# Editing an antibody Fv against a HicA family toxin

Target, a type II toxin-antitoxin system HicA family toxin from Synechococcales: MVRLSGFRYRDVVKRLKRVGFAFDRQAAGSHEIWYQASGQRYTTIPNHPGDMPEGTLRAILRQAGVSVDDFLAH

Starting Fv: VH: QVQLKESGPGLVAPSQSLSITCTVSGFSLTDYAVNWIRQPPGKGLEWLGMIFGKSPAFYNSALKSRLSITKDNSKSQVFLKMNSLQTDDTARYYCARELTATLTDIKFDYWGQGTLVTVSA VL: DIQMTQTTSSLSASLGDRVTISCRASHDIYNYLNWYQQKPDGTLKLLIYYASRLQSGVPSRFSGSGSGTDYSLTISNLEQEDVATYFCQQALRFPRTFGGGTKLEIK

Co-folded model of the target and the binder:
């Protein structure tokens, strides 16, 4: 599905901040833990240069409990 | 070697508070989450909560009003406190390490042996 | 909350058998499903994570499968040390929730 292609780390975290996620801590490798207090949810985001693989972004959103439609809004 | 060990009071009277310490070794509490799980005798497993990173502890909403999970990174200790105990809080209490570094490897990979807490008048 | 159901509460089998333990989630959990073994003395051990990945140090006679809401643990060539209760657990949402367990006995 091409709806989630072309996003970079900064685009992903910017959109997740708008729905209440904040950086929690650095994990192993390039992985970061992001936490949403209102929903008691977290997700894991790799901080790599370049376009994020579409499958990776889909997994981030599933873990975060954020729909593709909500992610794409704004 | 990764190890977790629970230390608790054994016997507690109803309406009192429970305090259990999970002492860990072989990993840093700054790097891993620790979860609390309990099992009443002859019954299944119930997740109580988790402490992790800089975020507030996560709690099972059914028990949240009675629970407090804190940690001391320098002592490698995680603390569970539960108020207003009743006899149905009798259970074996476990702490377990959670791997949260990937999108797929969310698992309790190391467990303590558990400590039995009996709530009896 | 995501409810996890293991409809078989106990199971009896012979040494060398292949057994399958089922687990159903109330919602799609996207393979965020772990399996644990609890020995009679109460000790717990991770066997399988992310539905089908074998934890390091676990014998290859243990395997996991499934997707969506339906998952299974298979134990091939059953051995005496496999006498235990087996729990599934979802790792997608808080609270983490477990199936009710399936107690395996050897005849």

The site spanned target strand residues, including D24, R25, I33, Y35 and Q40 to T44, and helical residues, including A59, I60, R62 and Q63. The heavy chain (HC) met the strands through CDR-H2 and reached T44, A59 and I60 through CDR-H3. The light chain (LC) contacted Y42, R62 and Q63.

All structures and binding changes were computed, not measured. Numbering is sequential along each chain, and residues without an HC or LC label belong to the target. Each round was compared with the reference, the best design up to that point.

## 1. HC F52Y

HC F52Y was predicted to impair binding. The tyrosine kept this CDR-H2 position's contacts with R25 and I33 and added a backbone hydrogen bond to R25. The contacts did not explain the decline, and the starting design remained the reference.

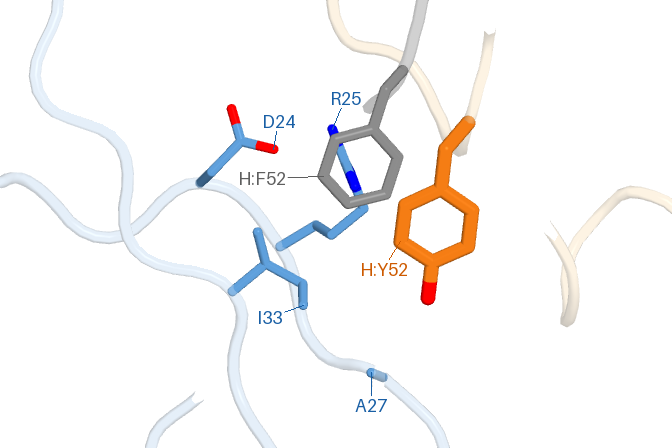
HC F52Y with D24, R25, A27 and I33, showing the old side chain in gray, the new one in orange and target residues in blue. Dashes in these pictures mark polar contacts in a single prediction; the text follows the consensus of the predictions, so the two can differ.

## 2. LC Y30L

With LC Y30L, computed binding went down sharply. The CDR-L1 tyrosine had rested against R62, whereas the leucine variant could not be placed reliably on the target. A flat ring may suit the arginine side chain better than a branched aliphatic group.

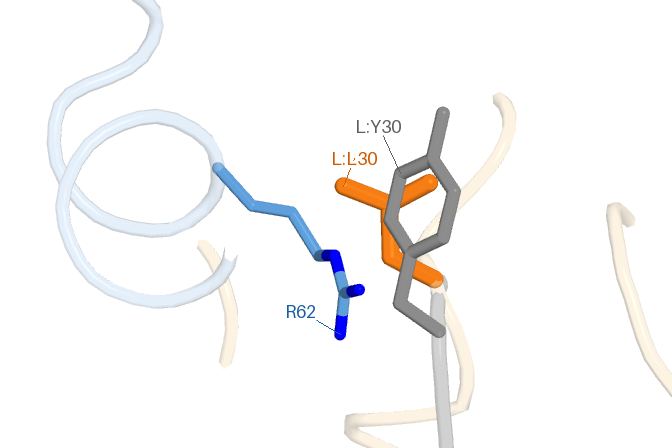
LC Y30L with R62.

## 3. LC Y30V

LC Y30V made a much poorer predicted binder. Valine still touched R62, and HC I106 gained contact with Q63, but LC R93 lost its hydrogen bond to the R62 backbone. Both aliphatic replacements thus suggested a need for tyrosine's ring or hydroxyl.

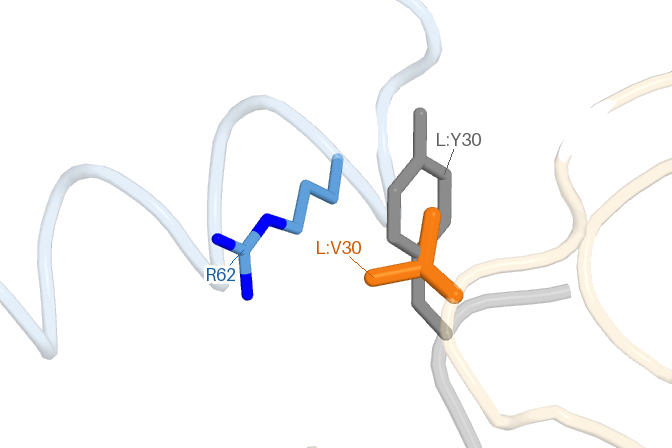
LC Y30V with R62.

## 4. HC F58D

HC F58D was predicted to impair binding severely. The CDR-H2 phenylalanine had lain against Y35 and Q40; with aspartate, no dependable complex emerged. A short, charged side chain probably could not replace the ring's nonpolar surface.

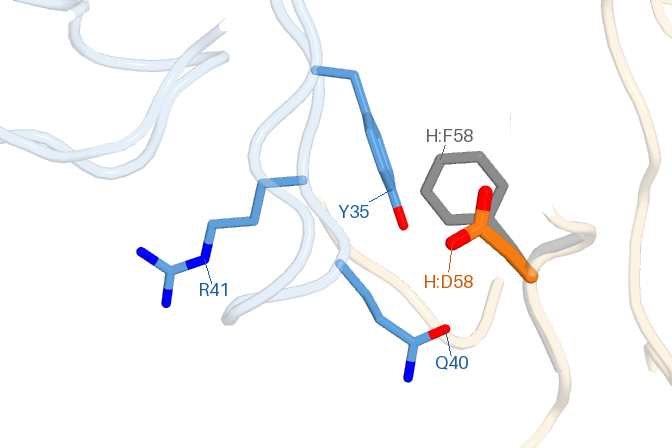
HC F58D, overlaid on the earlier design's pose, with Y35, Q40 and R41.

## 5. HC A101R

Computed binding went up with HC A101R, which became the reference. In CDR-H3, alanine had grazed A27, A28, H31 and T44, and arginine only brushed the last two. Elsewhere, HC P56 gained contact with A37 and HC Y59 a backbone hydrogen bond to Q40, while HC F58 left Y35. The benefit may therefore have been indirect.

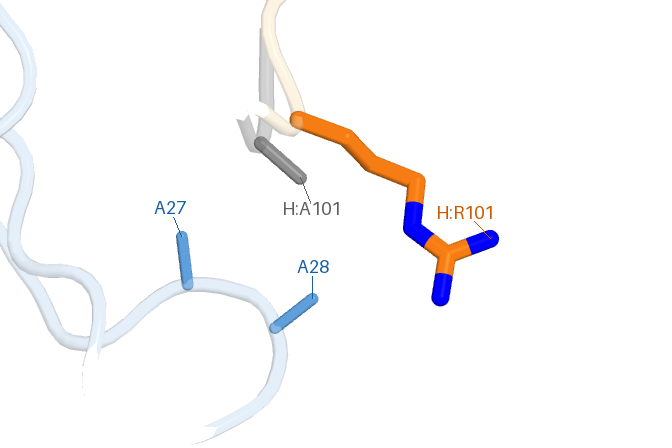
HC A101R with A27 and A28.

## 6. HC P56V

HC P56V gave a better predicted binder and was carried forward alongside HC A101R. Proline had touched A37, whereas valine lay against Y35. HC F58 regained Y35, and HC F52 moved from R25 and I33 to D24 and Y35, although HC T30 lost a backbone hydrogen bond to R25. Gathering three nonpolar CDR-H2 side chains around Y35 plausibly outweighed the losses.

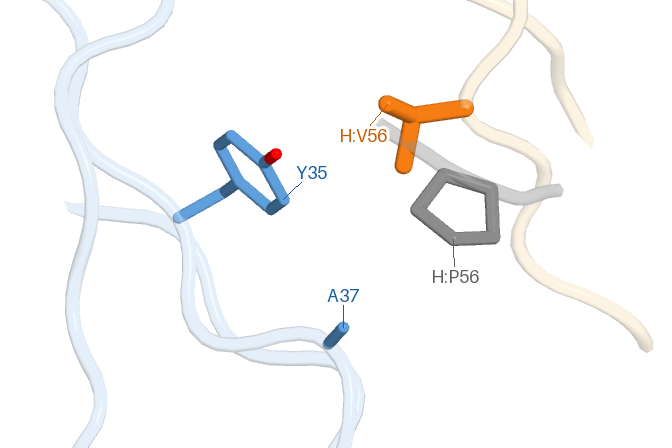
HC P56V with Y35 and A37.

## 7. HC F52W

HC F52W lowered computed binding greatly. Phenylalanine had contacted D24 and Y35; tryptophan reached I33, Y35 and Y42. LC R93 meanwhile lost its contact with R41 and its hydrogen bond to the Q63 backbone, suggesting that the larger ring disturbed the fit across both chains.

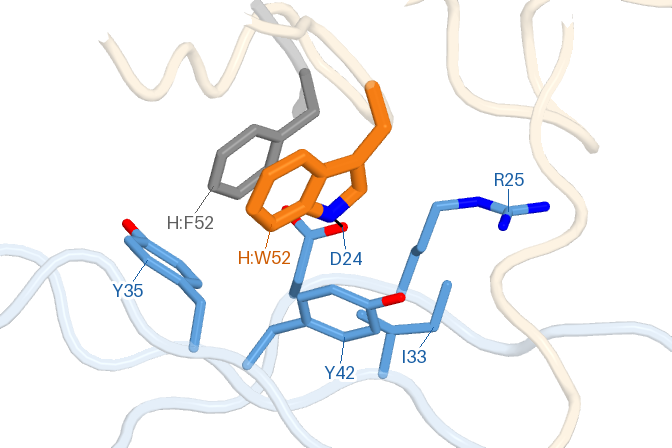
HC F52W with D24, R25, I33, Y35 and Y42.

## 8. HC T100N

HC T100N left predicted binding about the same and was not kept. This CDR-H3 position exchanged contact with I33 for contact with Y42 and hydrogen bonds to Y42 and T44. However, HC R101 lost a backbone-to-backbone hydrogen bond with A28, and HC T102 left H31. Gains and losses may have cancelled.

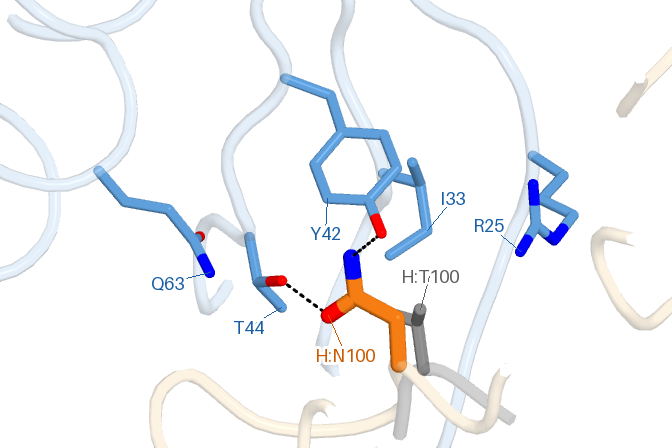
HC T100N with R25, I33, Y42, T44 and Q63.

## 9. HC F58Q

The HC F58Q variant was a far poorer predicted binder. Phenylalanine now contacted Y35, Q40 and R41, and glutamine left the binding mode uncertain. Since glutamine is neutral, charge alone seemed unlikely to account for the earlier aspartate result.

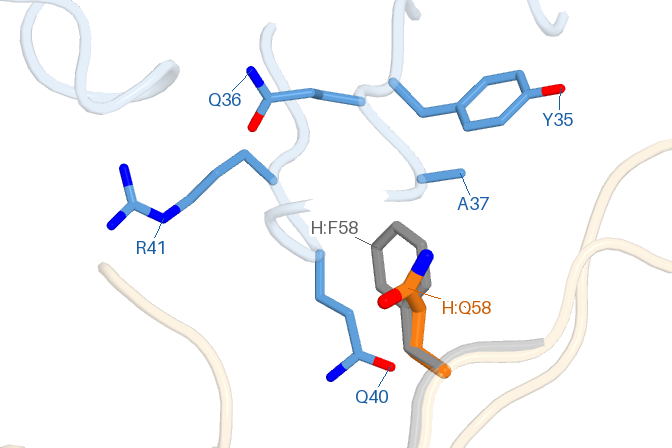
HC F58Q, overlaid on the earlier design's pose, with Y35, Q36, A37, Q40 and R41.

## 10. HC F52V

Computed binding fell steeply with HC F52V. Valine gave up phenylalanine's packing against D24 and Y35 and only skimmed D24 and I33. HC F58 shifted from Y35 to Y42, and backbone hydrogen bonds from HC D31 to R25 and HC R101 to A28 disappeared. With larger and smaller replacements all faring worse, the position appeared to need a close fit.

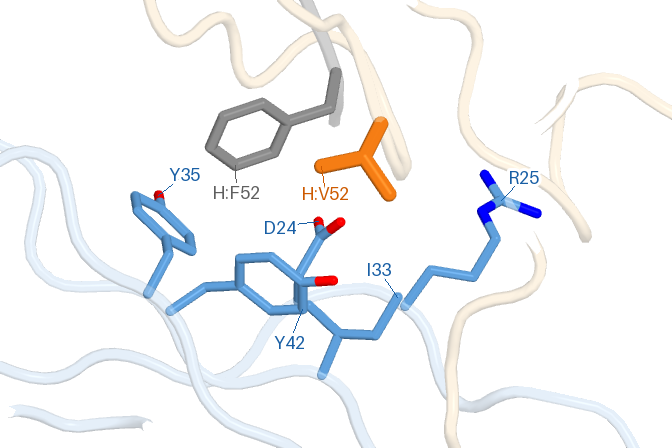
HC F52V with D24, R25, I33, Y35 and Y42.

## 11. HC Y59H

HC Y59H made little difference to computed binding, and the reference stood. Both residues formed a backbone hydrogen bond from CDR-H2 to Q40, so the identity of the side chain probably mattered little.

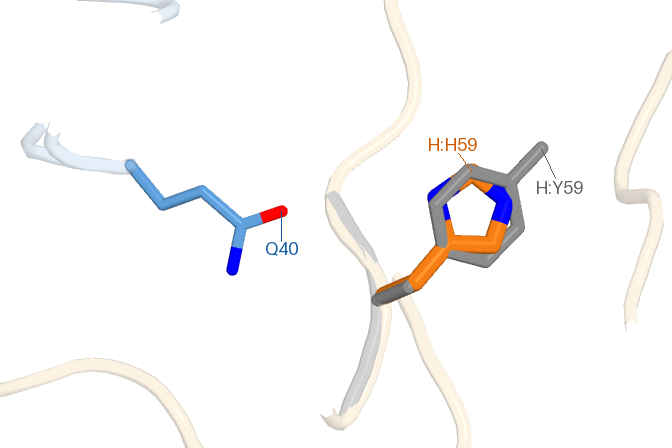
HC Y59H with Q40.

## 12. HC F58A

HC F58A was predicted to impair binding strongly. Alanine retained Q40 but not Y35 or R41. HC A57 gained a backbone hydrogen bond to Y35 and HC F52 traded D24 for I33, while HC T100 lost I33 and HC R101 its bond to A28. Removing the ring apparently unsettled both loops.

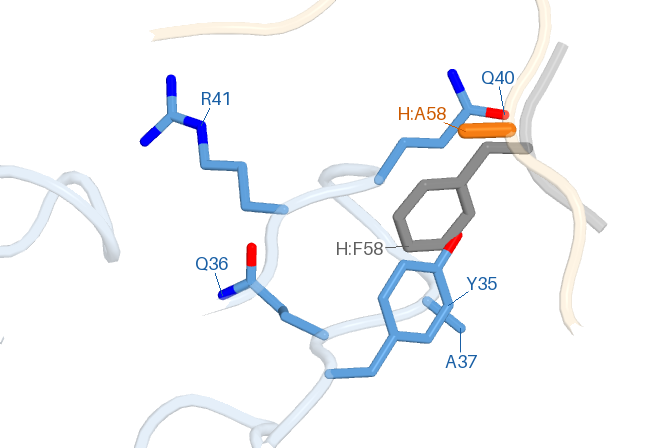
HC F58A with Y35, Q36, A37, Q40 and R41.

## 13. HC F58E

With HC F58E, the Fv became a much poorer predicted binder. No reliable arrangement replaced the ring's contacts with Y35, Q40 and R41. Glutamate could in principle pair with R41, but that apparently did not compensate for lost packing.

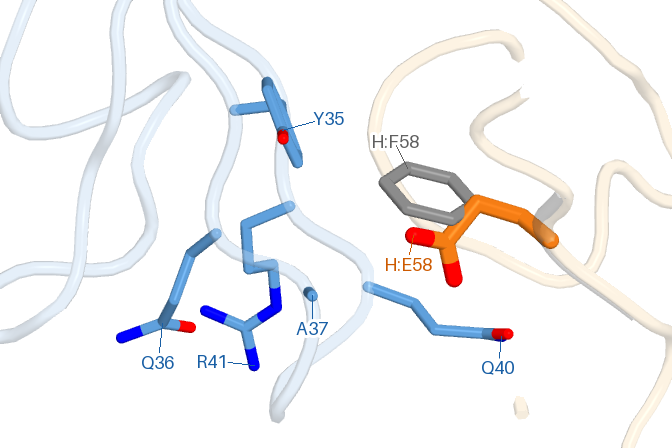
HC F58E, overlaid on the earlier design's pose, with Y35, Q36, A37, Q40 and R41.

## 14. HC F58W

HC F58W sent computed binding far down. Although aromatic, tryptophan gave no trustworthy placement on the target. The surface formed by Y35, Q40 and R41 therefore seemed to favor phenylalanine's size and shape as well as its nonpolar character.

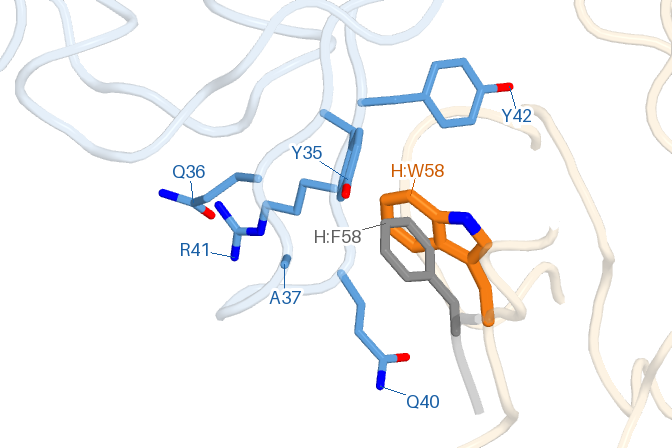
HC F58W with Y35, Q36, A37, Q40, R41 and Y42.

## 15. HC R101L

HC R101L yielded a poorer predicted binder. Arginine had touched A28 and shared a backbone hydrogen bond with it; leucine contacted A27 instead. HC T30 gained a backbone hydrogen bond to R25, and HC D31 exchanged its own for a salt bridge. HC F52 moved from D24 to I33, and HC F58 lost Y35. Arginine may support the overall fit better than alanine or leucine, though the mechanism was unclear.

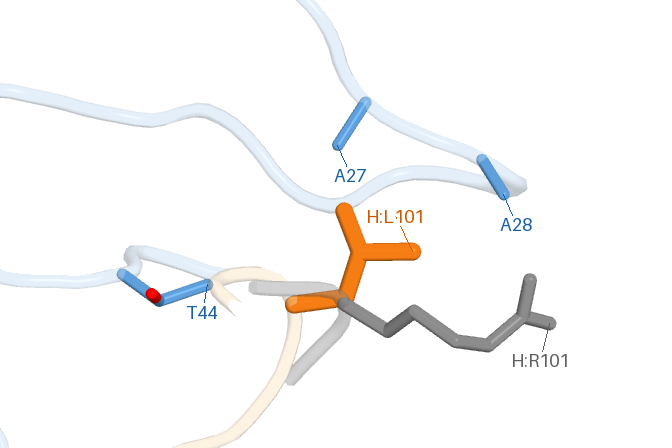
HC R101L with A27, A28 and T44.

## 16. LC F94P

LC F94P was predicted to improve binding and was retained. Proline preserved this CDR-L3 position's contact with Y42 and added a backbone hydrogen bond to R41. HC G53 and HC K54 gained backbone hydrogen bonds to D24, which HC K54 also packed against, while LC R93 lost its bonds to the R62 and Q63 backbones. Proline may have held the loop in a shape suited to the strand.

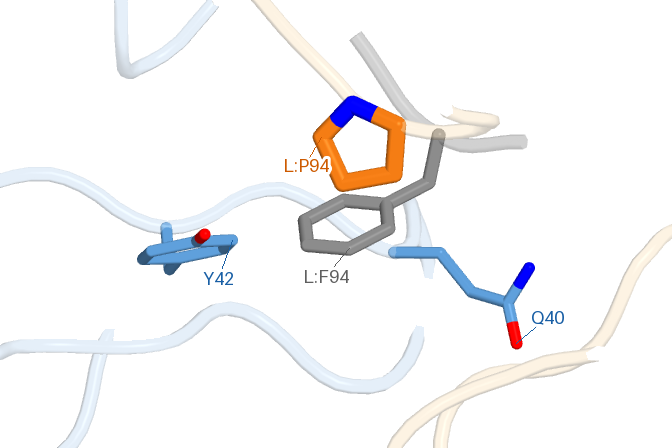
LC F94P with Q40 and Y42.

## Final design

The best design combined HC A101R, HC P56V and LC F94P. It was a far better predicted binder than the starting Fv, with a confidently modelled interface.

Final Fv: VH: QVQLKESGPGLVAPSQSLSITCTVSGFSLTDYAVNWIRQPPGKGLEWLGMIFGKSVAFYNSALKSRLSITKDNSKSQVFLKMNSLQTDDTARYYCARELTRTLTDIKFDYWGQGTLVTVSA VL: DIQMTQTTSSLSASLGDRVTISCRASHDIYNYLNWYQQKPDGTLKLLIYYASRLQSGVPSRFSGSGSGTDYSLTISNLEQEDVATYFCQQALRPPRTFGGGTKLEIK

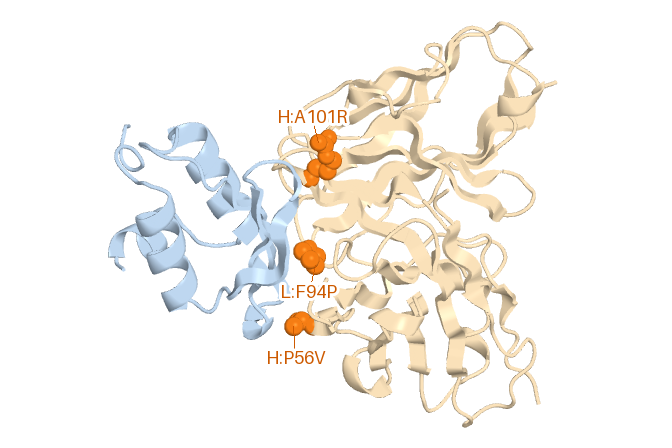
The final complex, with the target in pale blue, the binder in pale orange and side chains that differ from the start as orange spheres.

## What the predictions favor

On the strands, the predictions favored phenylalanine at HC 52, against D24, Y35 and Y42, and at HC 58, against Q36, Q40 and R41. Valine at HC 56 covered Y35. Arginine was preferred at HC 101, beside A28, and proline at LC 94, beside R41 and Y42. On the helical side, R62 favored tyrosine at LC 30.

HC L103 against T44, A59 and I60, and the hydrogen bonds from HC E98 and LC R96 to Y42, also supported the modelled interface, but these positions were never varied. HC 59 tolerated histidine, and HC 100 asparagine.

The predictions argued against enlarging or shrinking either CDR-H2 phenylalanine, placing polar or acidic residues at HC 58, using aliphatic residues at LC 30, or putting leucine at HC 101. An added hydrogen bond did not by itself ensure better computed binding, particularly when contacts elsewhere were lost.